The starting design is a 94-residue helical minibinder that lies across helices and strands of its target, an ABM domain-containing protein.

Target: MTTTVELTRFRVSSDRADDLLAARPGMIADFRADRAGFLGAKLVRVSPDEWLDIVEWRSSADFAASRAKGANLPGIRAFFDLIDELVSAEEGTLS

Starting design: MEGKAKEVQAKAEEIKAIALEIYGMLIANGELNPGEKISEFNNKFFMFDFNVAKVVKYVKKGDDEKAQKHYDKAIALYDELKELREEILAEAAQ

In silico complex, binder last:
Amino acid sequence: MTTTVELTRFRVSSDRADDLLAARPGMIADFRADRAGFLGAKLVRVSPDEWLDIVEWRSSADFAASRAKGANLPGIRAFFDLIDELVSAEEGTLS
Amino acid sequence: MEGKAKEVQAKAEEIKAIALEIYGMLIANGELNPGEKISEFNNKFFMFDFNVAKVVKYVKKGDDEKAQKHYDKAIALYDELKELREEILAEAAQ
């Protein structure tokens, strides 16, 4: 079984960066509680208004199941509500 | 713009059903790595759902300009997702 990596690059207005960081623990708590196969995540600030979310999943199927649920919980919704634009979304395999 | 929000929400339900159809294929194959087209579908599905949520948000806020921007992106992604589904099914039939 090979770890699946979710890479999401997005923009948040730089003056809302603290709000985004404050919303992160609630989003992670909802993922841990509701998303089978969630292994963990690291949020990277690439520039003042650009971020990369690196999320690890036990399998591609577990990641896919999470996508199908969407923003179904309040912590997940609160986090994504702060995002202004999705730049890219990629799926990879941890080697 | 409320009509357009309802339209893209209905399209989101349709695409979610397609996503589940495609993921059923992955599960049947025992968690195999997705092919290039299934990975592309998953990425566009996420971007589509994001834009649908933004249409609903900005319609509620009365920001028709932002709602229209996200509606246009959602419609383009919807069309691409429908094409990808057909390509994925055609490849699976071979």

The binder's second helix supplies most of the interface. Its Phe45, Phe46 and Phe50 cover a surface that includes target Arg67, Phe80 and Leu86, while its Asn43, Lys54 and Lys57 hydrogen-bond to the target backbone. To one side, binder Tyr23 in the first helix meets target Ala64, and Pro34 in the following loop meets target Ser60. All structures and outcomes here are computed predictions, not laboratory measurements.

The first design carries L32D/S39I and is predicted to improve binding. In the binder's loop, Leu32 has no stable partner, whereas Asp32 grazes target Ser60 and Ala61. On the second helix, the larger Ile39 rests against target Glu91, which serine hardly reaches. Either substitution could be responsible, and both are kept in the parent, the best design so far and the base for the next substitution.

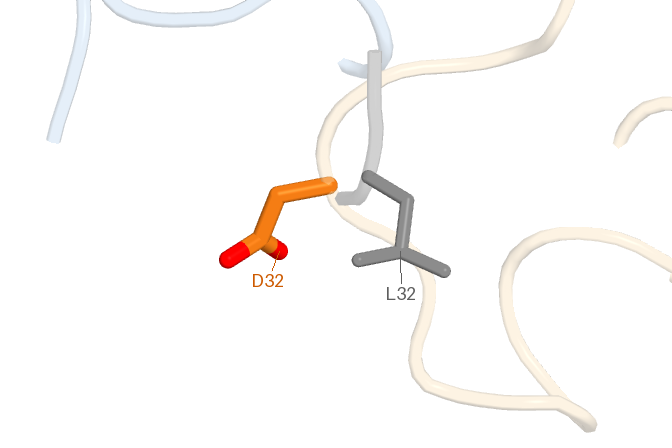
L32D is shown with the old side chain gray and the new one orange; target residues are blue in close-ups, but none is near enough to be drawn here. Throughout, dashed lines are the polar contacts of just the one model drawn; some don't hold up in repeat predictions, and the text doesn't count them.

With E31G, the predicted effect is positive. The binder's Glu31 makes no lasting contact, but Gly31 forms a backbone-to-backbone hydrogen bond with target Ala61, and binder Leu26 settles against target Ser60. Glycine allows backbone angles that other residues find costly, which probably lets the loop approach the target helix. Gly31 joins the parent.

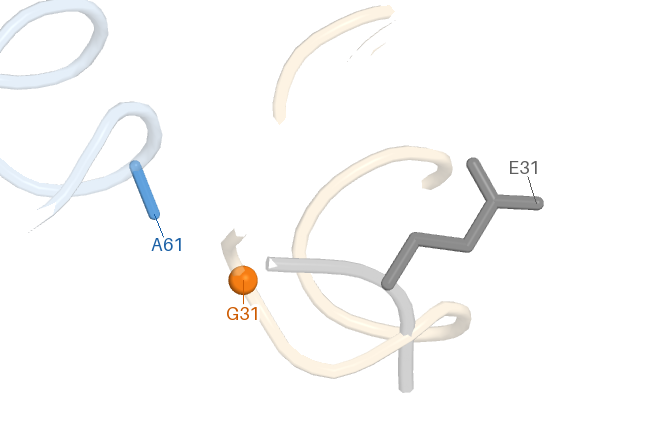
E31G beside target Ala61, with the old binder laid onto the new pose.

K6A leaves predicted binding essentially unchanged. Neither lysine nor alanine engages the target from this spot on the first helix. Binder Lys57 picks up a contact with target Asp81, to no evident benefit, and the parent stays as it is.

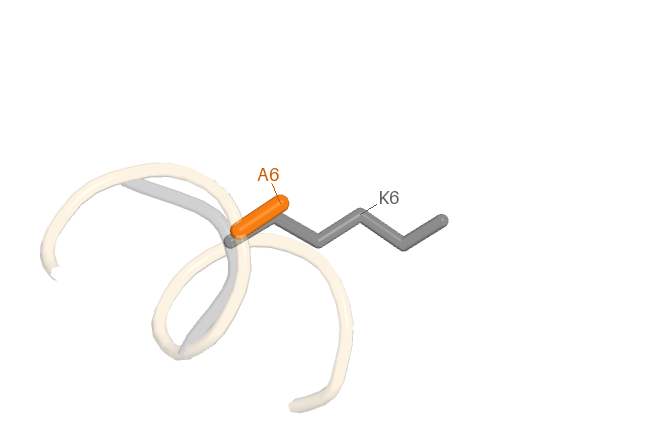
K6A, with no target residue close enough to be drawn.

F46Y is predicted to impair binding severely. On the second helix, both rings contact target Thr8, Arg67, Phe80 and Leu86, so the contacts alone do not explain the drop. A plausible reason is that tyrosine's hydroxyl enters a snug, largely nonpolar site and gives up water without finding a good partner. Phe46 stays.

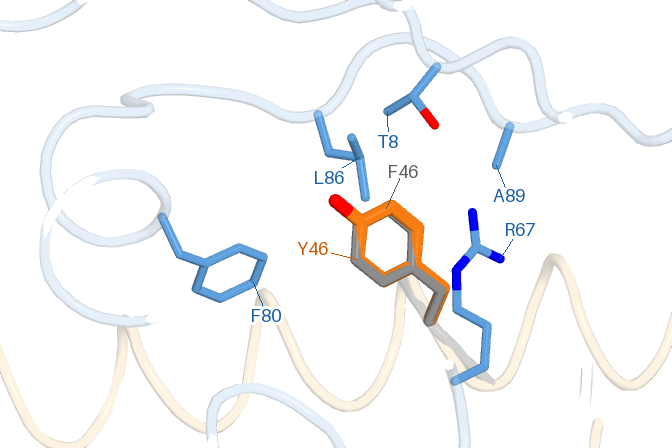
F46Y among target Thr8, Arg67, Phe80, Leu86 and Ala89.

For N43D/V56L, both on the second helix, the predicted effect is negative. Binder Asn43 hydrogen-bonds to the backbone of target Ala89. Asp43 bonds to the backbone of target Glu91 instead, bringing its negative charge close to that glutamate's. Binder position 56 stays off the target either way, so repulsion is the likelier cause, though the pair does not isolate it. Neither is kept.

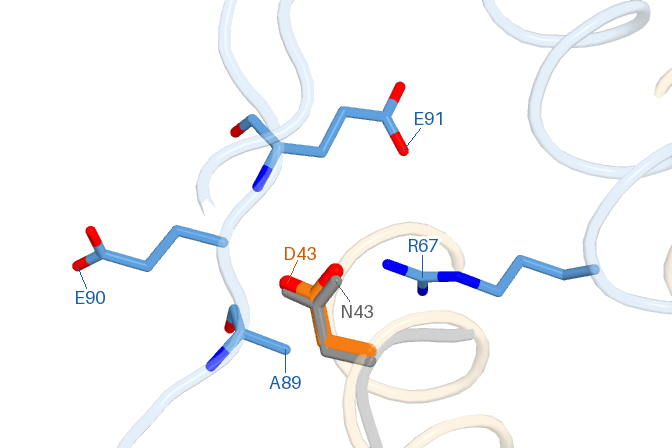
N43D with target Arg67, Ala89, Glu90 and Glu91.

Y23L is predicted to improve binding. From the first helix, leucine covers the same target residues as tyrosine: Ala61, Ala64 and Ala65. Nearby, binder Asp32 gains a contact with target Ser59, while binder Phe50 loses one with target Asp84. A compact aliphatic side chain may fit this patch of methyl groups better than a bulky phenol. Leu23 is carried forward.

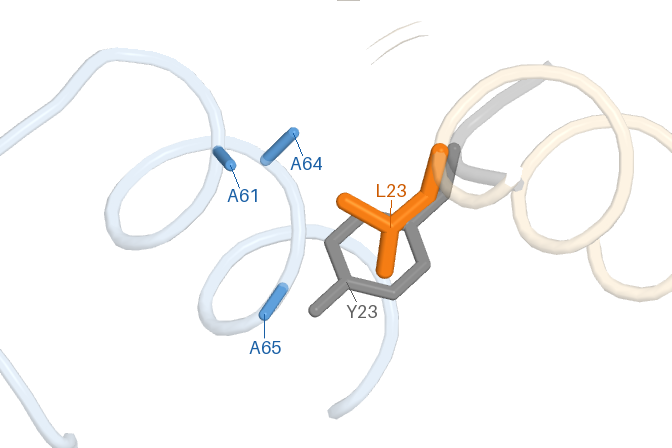
Y23L facing target Ala61, Ala64 and Ala65.

D32P/D49Y has a strongly negative predicted effect. In the parent, Asp32 touches target Ser59 and hydrogen-bonds to the backbone of target Ser60. Pro32 does neither, and the backbone bonds from binder Gly31 to target Ser60 and Ala61 vanish too. On the second helix, Tyr49 loses aspartate's faint contact with target Arg67. Proline's rigid ring may distort the loop, but the tyrosine could also contribute, and both are dropped.

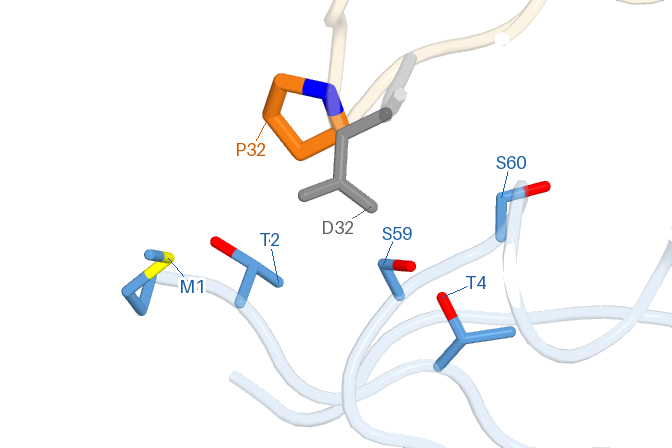
D32P near target Met1, Thr2, Thr4, Ser59 and Ser60.

F45D is predicted to impair binding. The binder's Phe45 lies against target Arg67 and Ala68, while aspartate keeps hold of neither. A negative charge might look attractive beside an arginine, but this site apparently prefers a broad ring that can cover nonpolar surface. The parent retains Phe45.

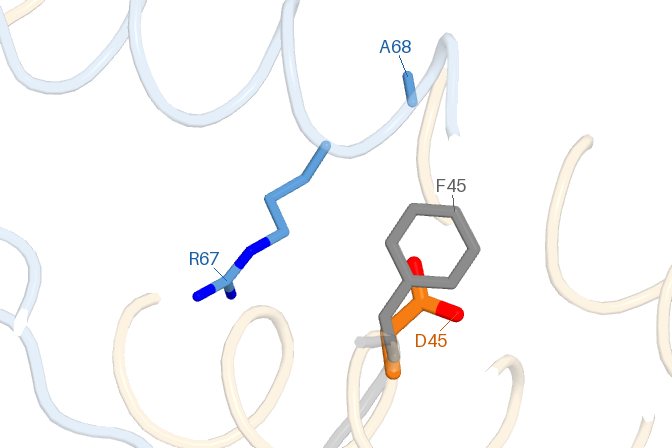
F45D next to target Arg67 and Ala68.

The predicted effect of M47I is neutral. Methionine and isoleucine both just brush target Leu86 from the second helix, suggesting a marginal position where the shape of a hydrophobic side chain matters little. Met47 remains.

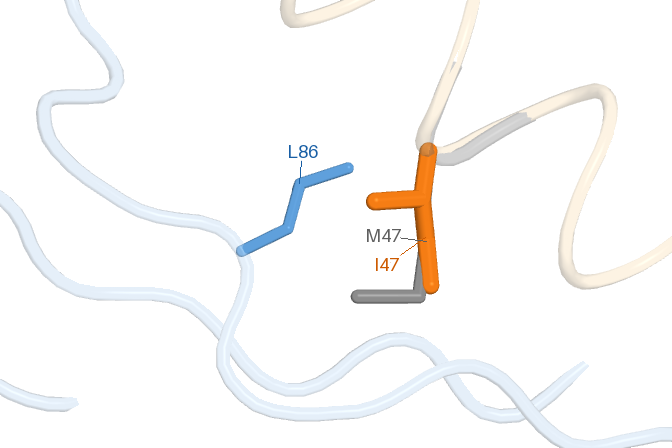
M47I alongside target Leu86.

I27L makes no appreciable difference to predicted binding. Leu27, on the first helix, sits more firmly against target Ala61 than isoleucine does, but binder Leu23 loses its contact with target Ala64. The gain and loss may offset each other, and the substitution is not adopted.

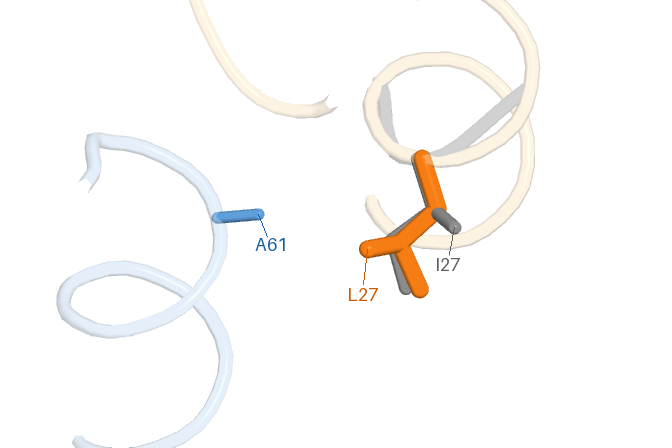
I27L beside target Ala61.

With K16I/G31W, the predicted effect is strongly negative. Position 16 on the first helix only skims target Ala68, before and after. In the loop, Trp31 loses glycine's backbone bonds to target Ser60 and Ala61. Binder Asp32 also lets go of target Ser59 and Ser60, and binder Leu26 parts from that same Ser60. This points to tryptophan unseating the loop, although it is not tested alone. The parent keeps Lys16 and Gly31.

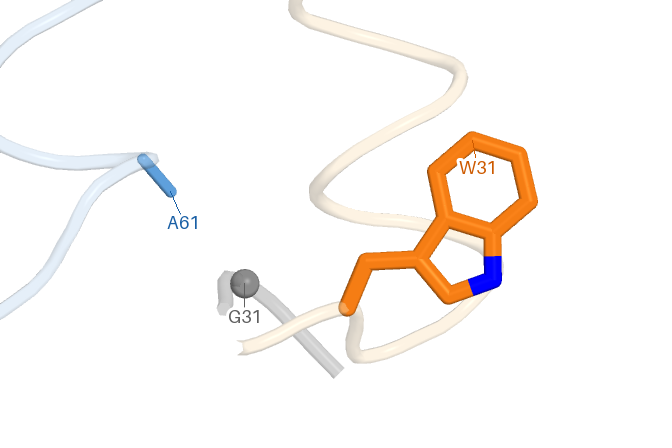
G31W near target Ala61.

D32E is predicted to leave binding about where it is. The longer glutamate gives up aspartate's contact with target Ser59 and its hydrogen bond to Ser60, making only glancing contact with target Met1, Thr2 and Ser60. Asp32 stays, but its particular contacts seem dispensable, so losing them is unlikely to be the whole explanation for D32P/D49Y.

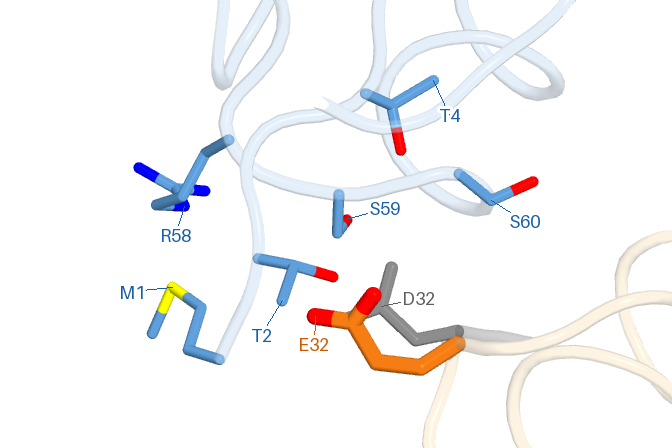
D32E with target Met1, Thr2, Thr4, Arg58, Ser59 and Ser60.

F50V is predicted to impair binding greatly. The binder's Phe50 spans target Ile83, Glu85 and Leu86, of which valine reaches only Leu86. Binder Lys57 also loses its hydrogen bond to the backbone of target Asp81, and binder Leu23 slips off target Ala64. Valine is probably too short to fill this site, and it is a poorer helix former as well. Phe50 is retained.

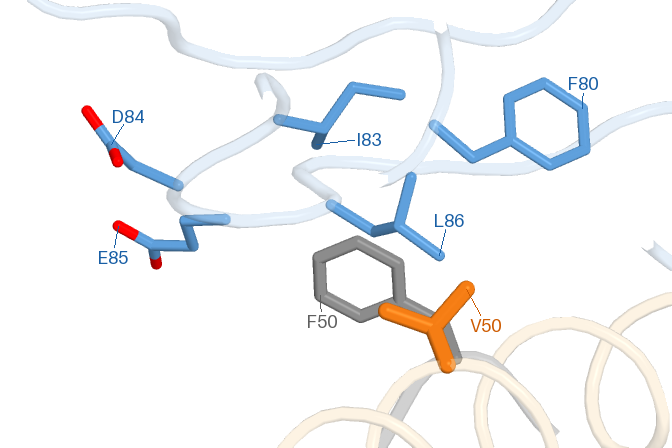
F50V opposite target Phe80, Ile83, Asp84, Glu85 and Leu86.

For K69N, the predicted effect is negligible. This position on the binder's third helix has no persistent target contact as lysine or asparagine, which is consistent with its charge contributing little. The parent is unchanged.

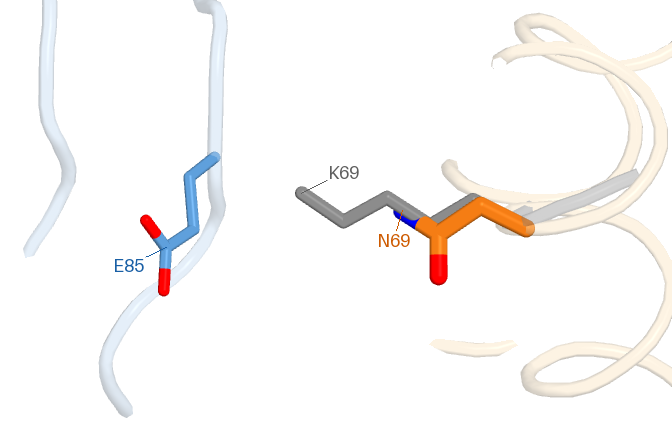
K69N with target Glu85.

K16R neither improves nor impairs predicted binding. Arginine reaches from the first helix to hydrogen-bond with the backbone of target Ala68, which lysine scarcely contacts. At the rim of an interface, such a bond may do little more than replace one with water. Lys16 stays.

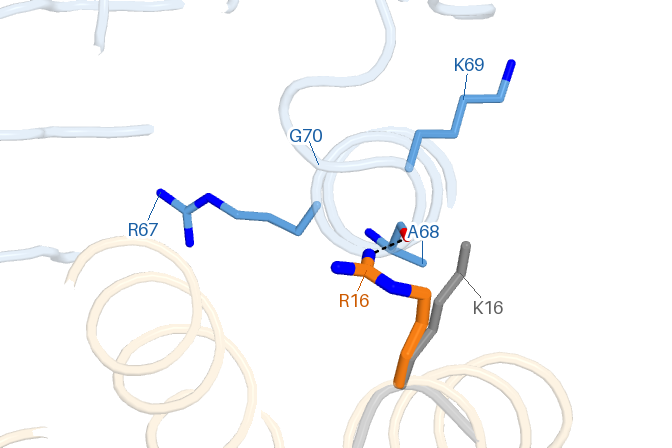
K16R near target Arg67, Ala68, Lys69 and Gly70.

N42H has a neutral predicted effect. On the second helix, Asn42 lightly touches target Ala64 and Arg67, whereas histidine leans on target Phe63 and Ala64 and hydrogen-bonds to target Glu91. Binder Leu23 loses its own contact with that alanine, so the design may simply trade one interaction for another. It is not carried forward.

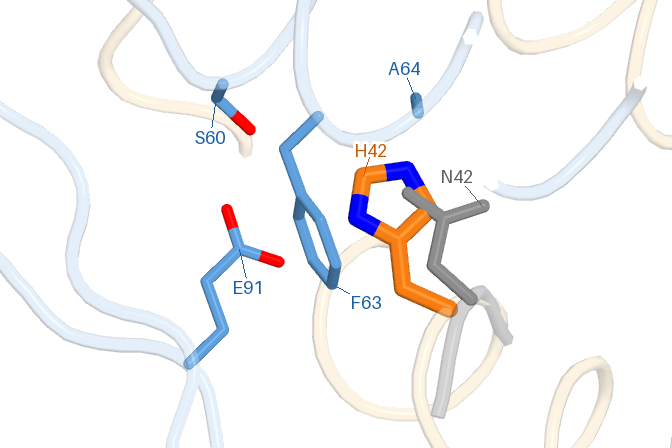
N42H among target Ser60, Phe63, Ala64 and Glu91.

With H70Y, predicted binding holds level. From the third helix, tyrosine hydrogen-bonds to the backbone of target Asp84, which histidine only grazes, and binder Phe50 also comes into contact with that aspartate. The added contacts bring no clear advantage, and His70 remains.

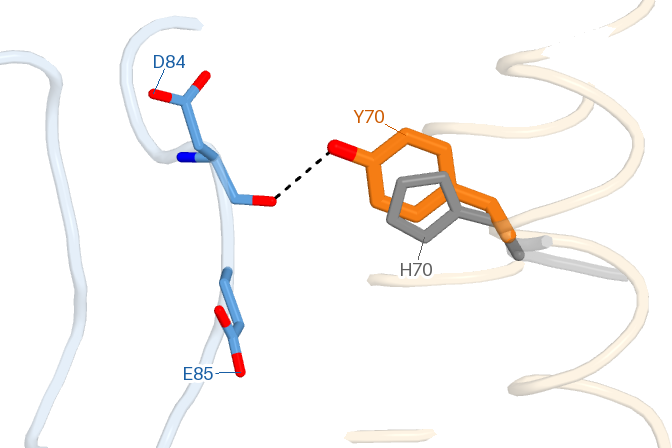
H70Y beside target Asp84 and Glu85.

N43S is predicted to bind about as well as the parent, and is not adopted. Serine keeps the hydrogen bond to the backbone of target Ala89, though it loses the contact with target Glu90. Set beside N43D/V56L, this suggests that an uncharged hydrogen-bond donor matters more here than side-chain length.

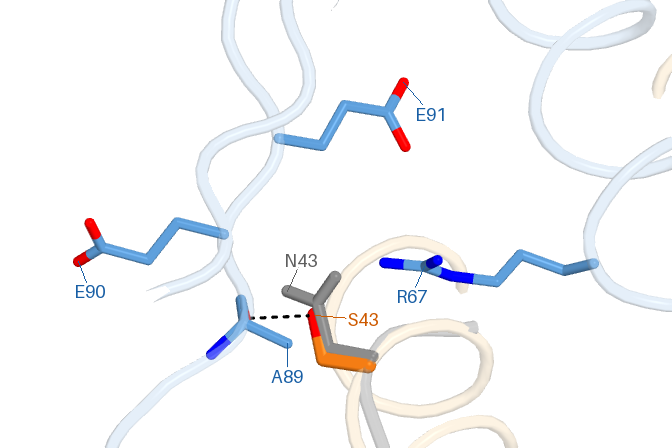
N43S with target Arg67, Ala89, Glu90 and Glu91.

The best design overall carries Y23L/E31G/L32D/S39I. It is predicted to bind far better than the starting design, and its interface is modelled with confidence.

Final design: MEGKAKEVQAKAEEIKAIALEILGMLIANGGDNPGEKIIEFNNKFFMFDFNVAKVVKYVKKGDDEKAQKHYDKAIALYDELKELREEILAEAAQ

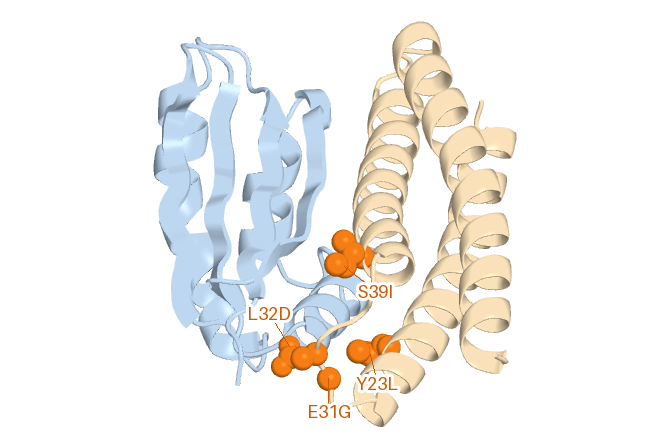
The whole final complex, with the target pale blue, the binder pale orange and the side chains that differ from the start as orange spheres.

Against this target, the predictions favor an aromatic core on the binder's second helix. Phe46 sits among target Thr8, Arg67, Phe80 and Leu86, Phe50 spans target Ile83, Glu85 and Leu86, and Phe45 covers target Arg67 and Ala68. Tyrosine at 46 and valine at 50 are very costly, and aspartate at 45 is also unfavorable. Around that core, binder position 43 suits a neutral donor, asparagine or serine, aimed at the backbone of target Ala89; a negative charge there, so near target Glu91, is probably best avoided. Binder Lys54 and Lys57 bond to the backbone around target Asp81, though neither is varied.

At the target helix bearing Ser60 and Ala61, the predictions favor leucine over tyrosine at binder position 23, and glycine at 31 so that the loop can bond backbone to backbone. Aspartate and glutamate serve about equally at binder position 32, while the benefit of Asp32 cannot be separated from that of Ile39. Tryptophan at 31 and proline at 32 both appear in paired designs that lose the loop's hydrogen bonds and fare much worse. Extra hydrogen bonds from binder positions 16, 42 and 70 bring no predicted gain, so the priorities are the phenylalanine core, a compact hydrophobic residue on the alanine patch and a closely seated loop.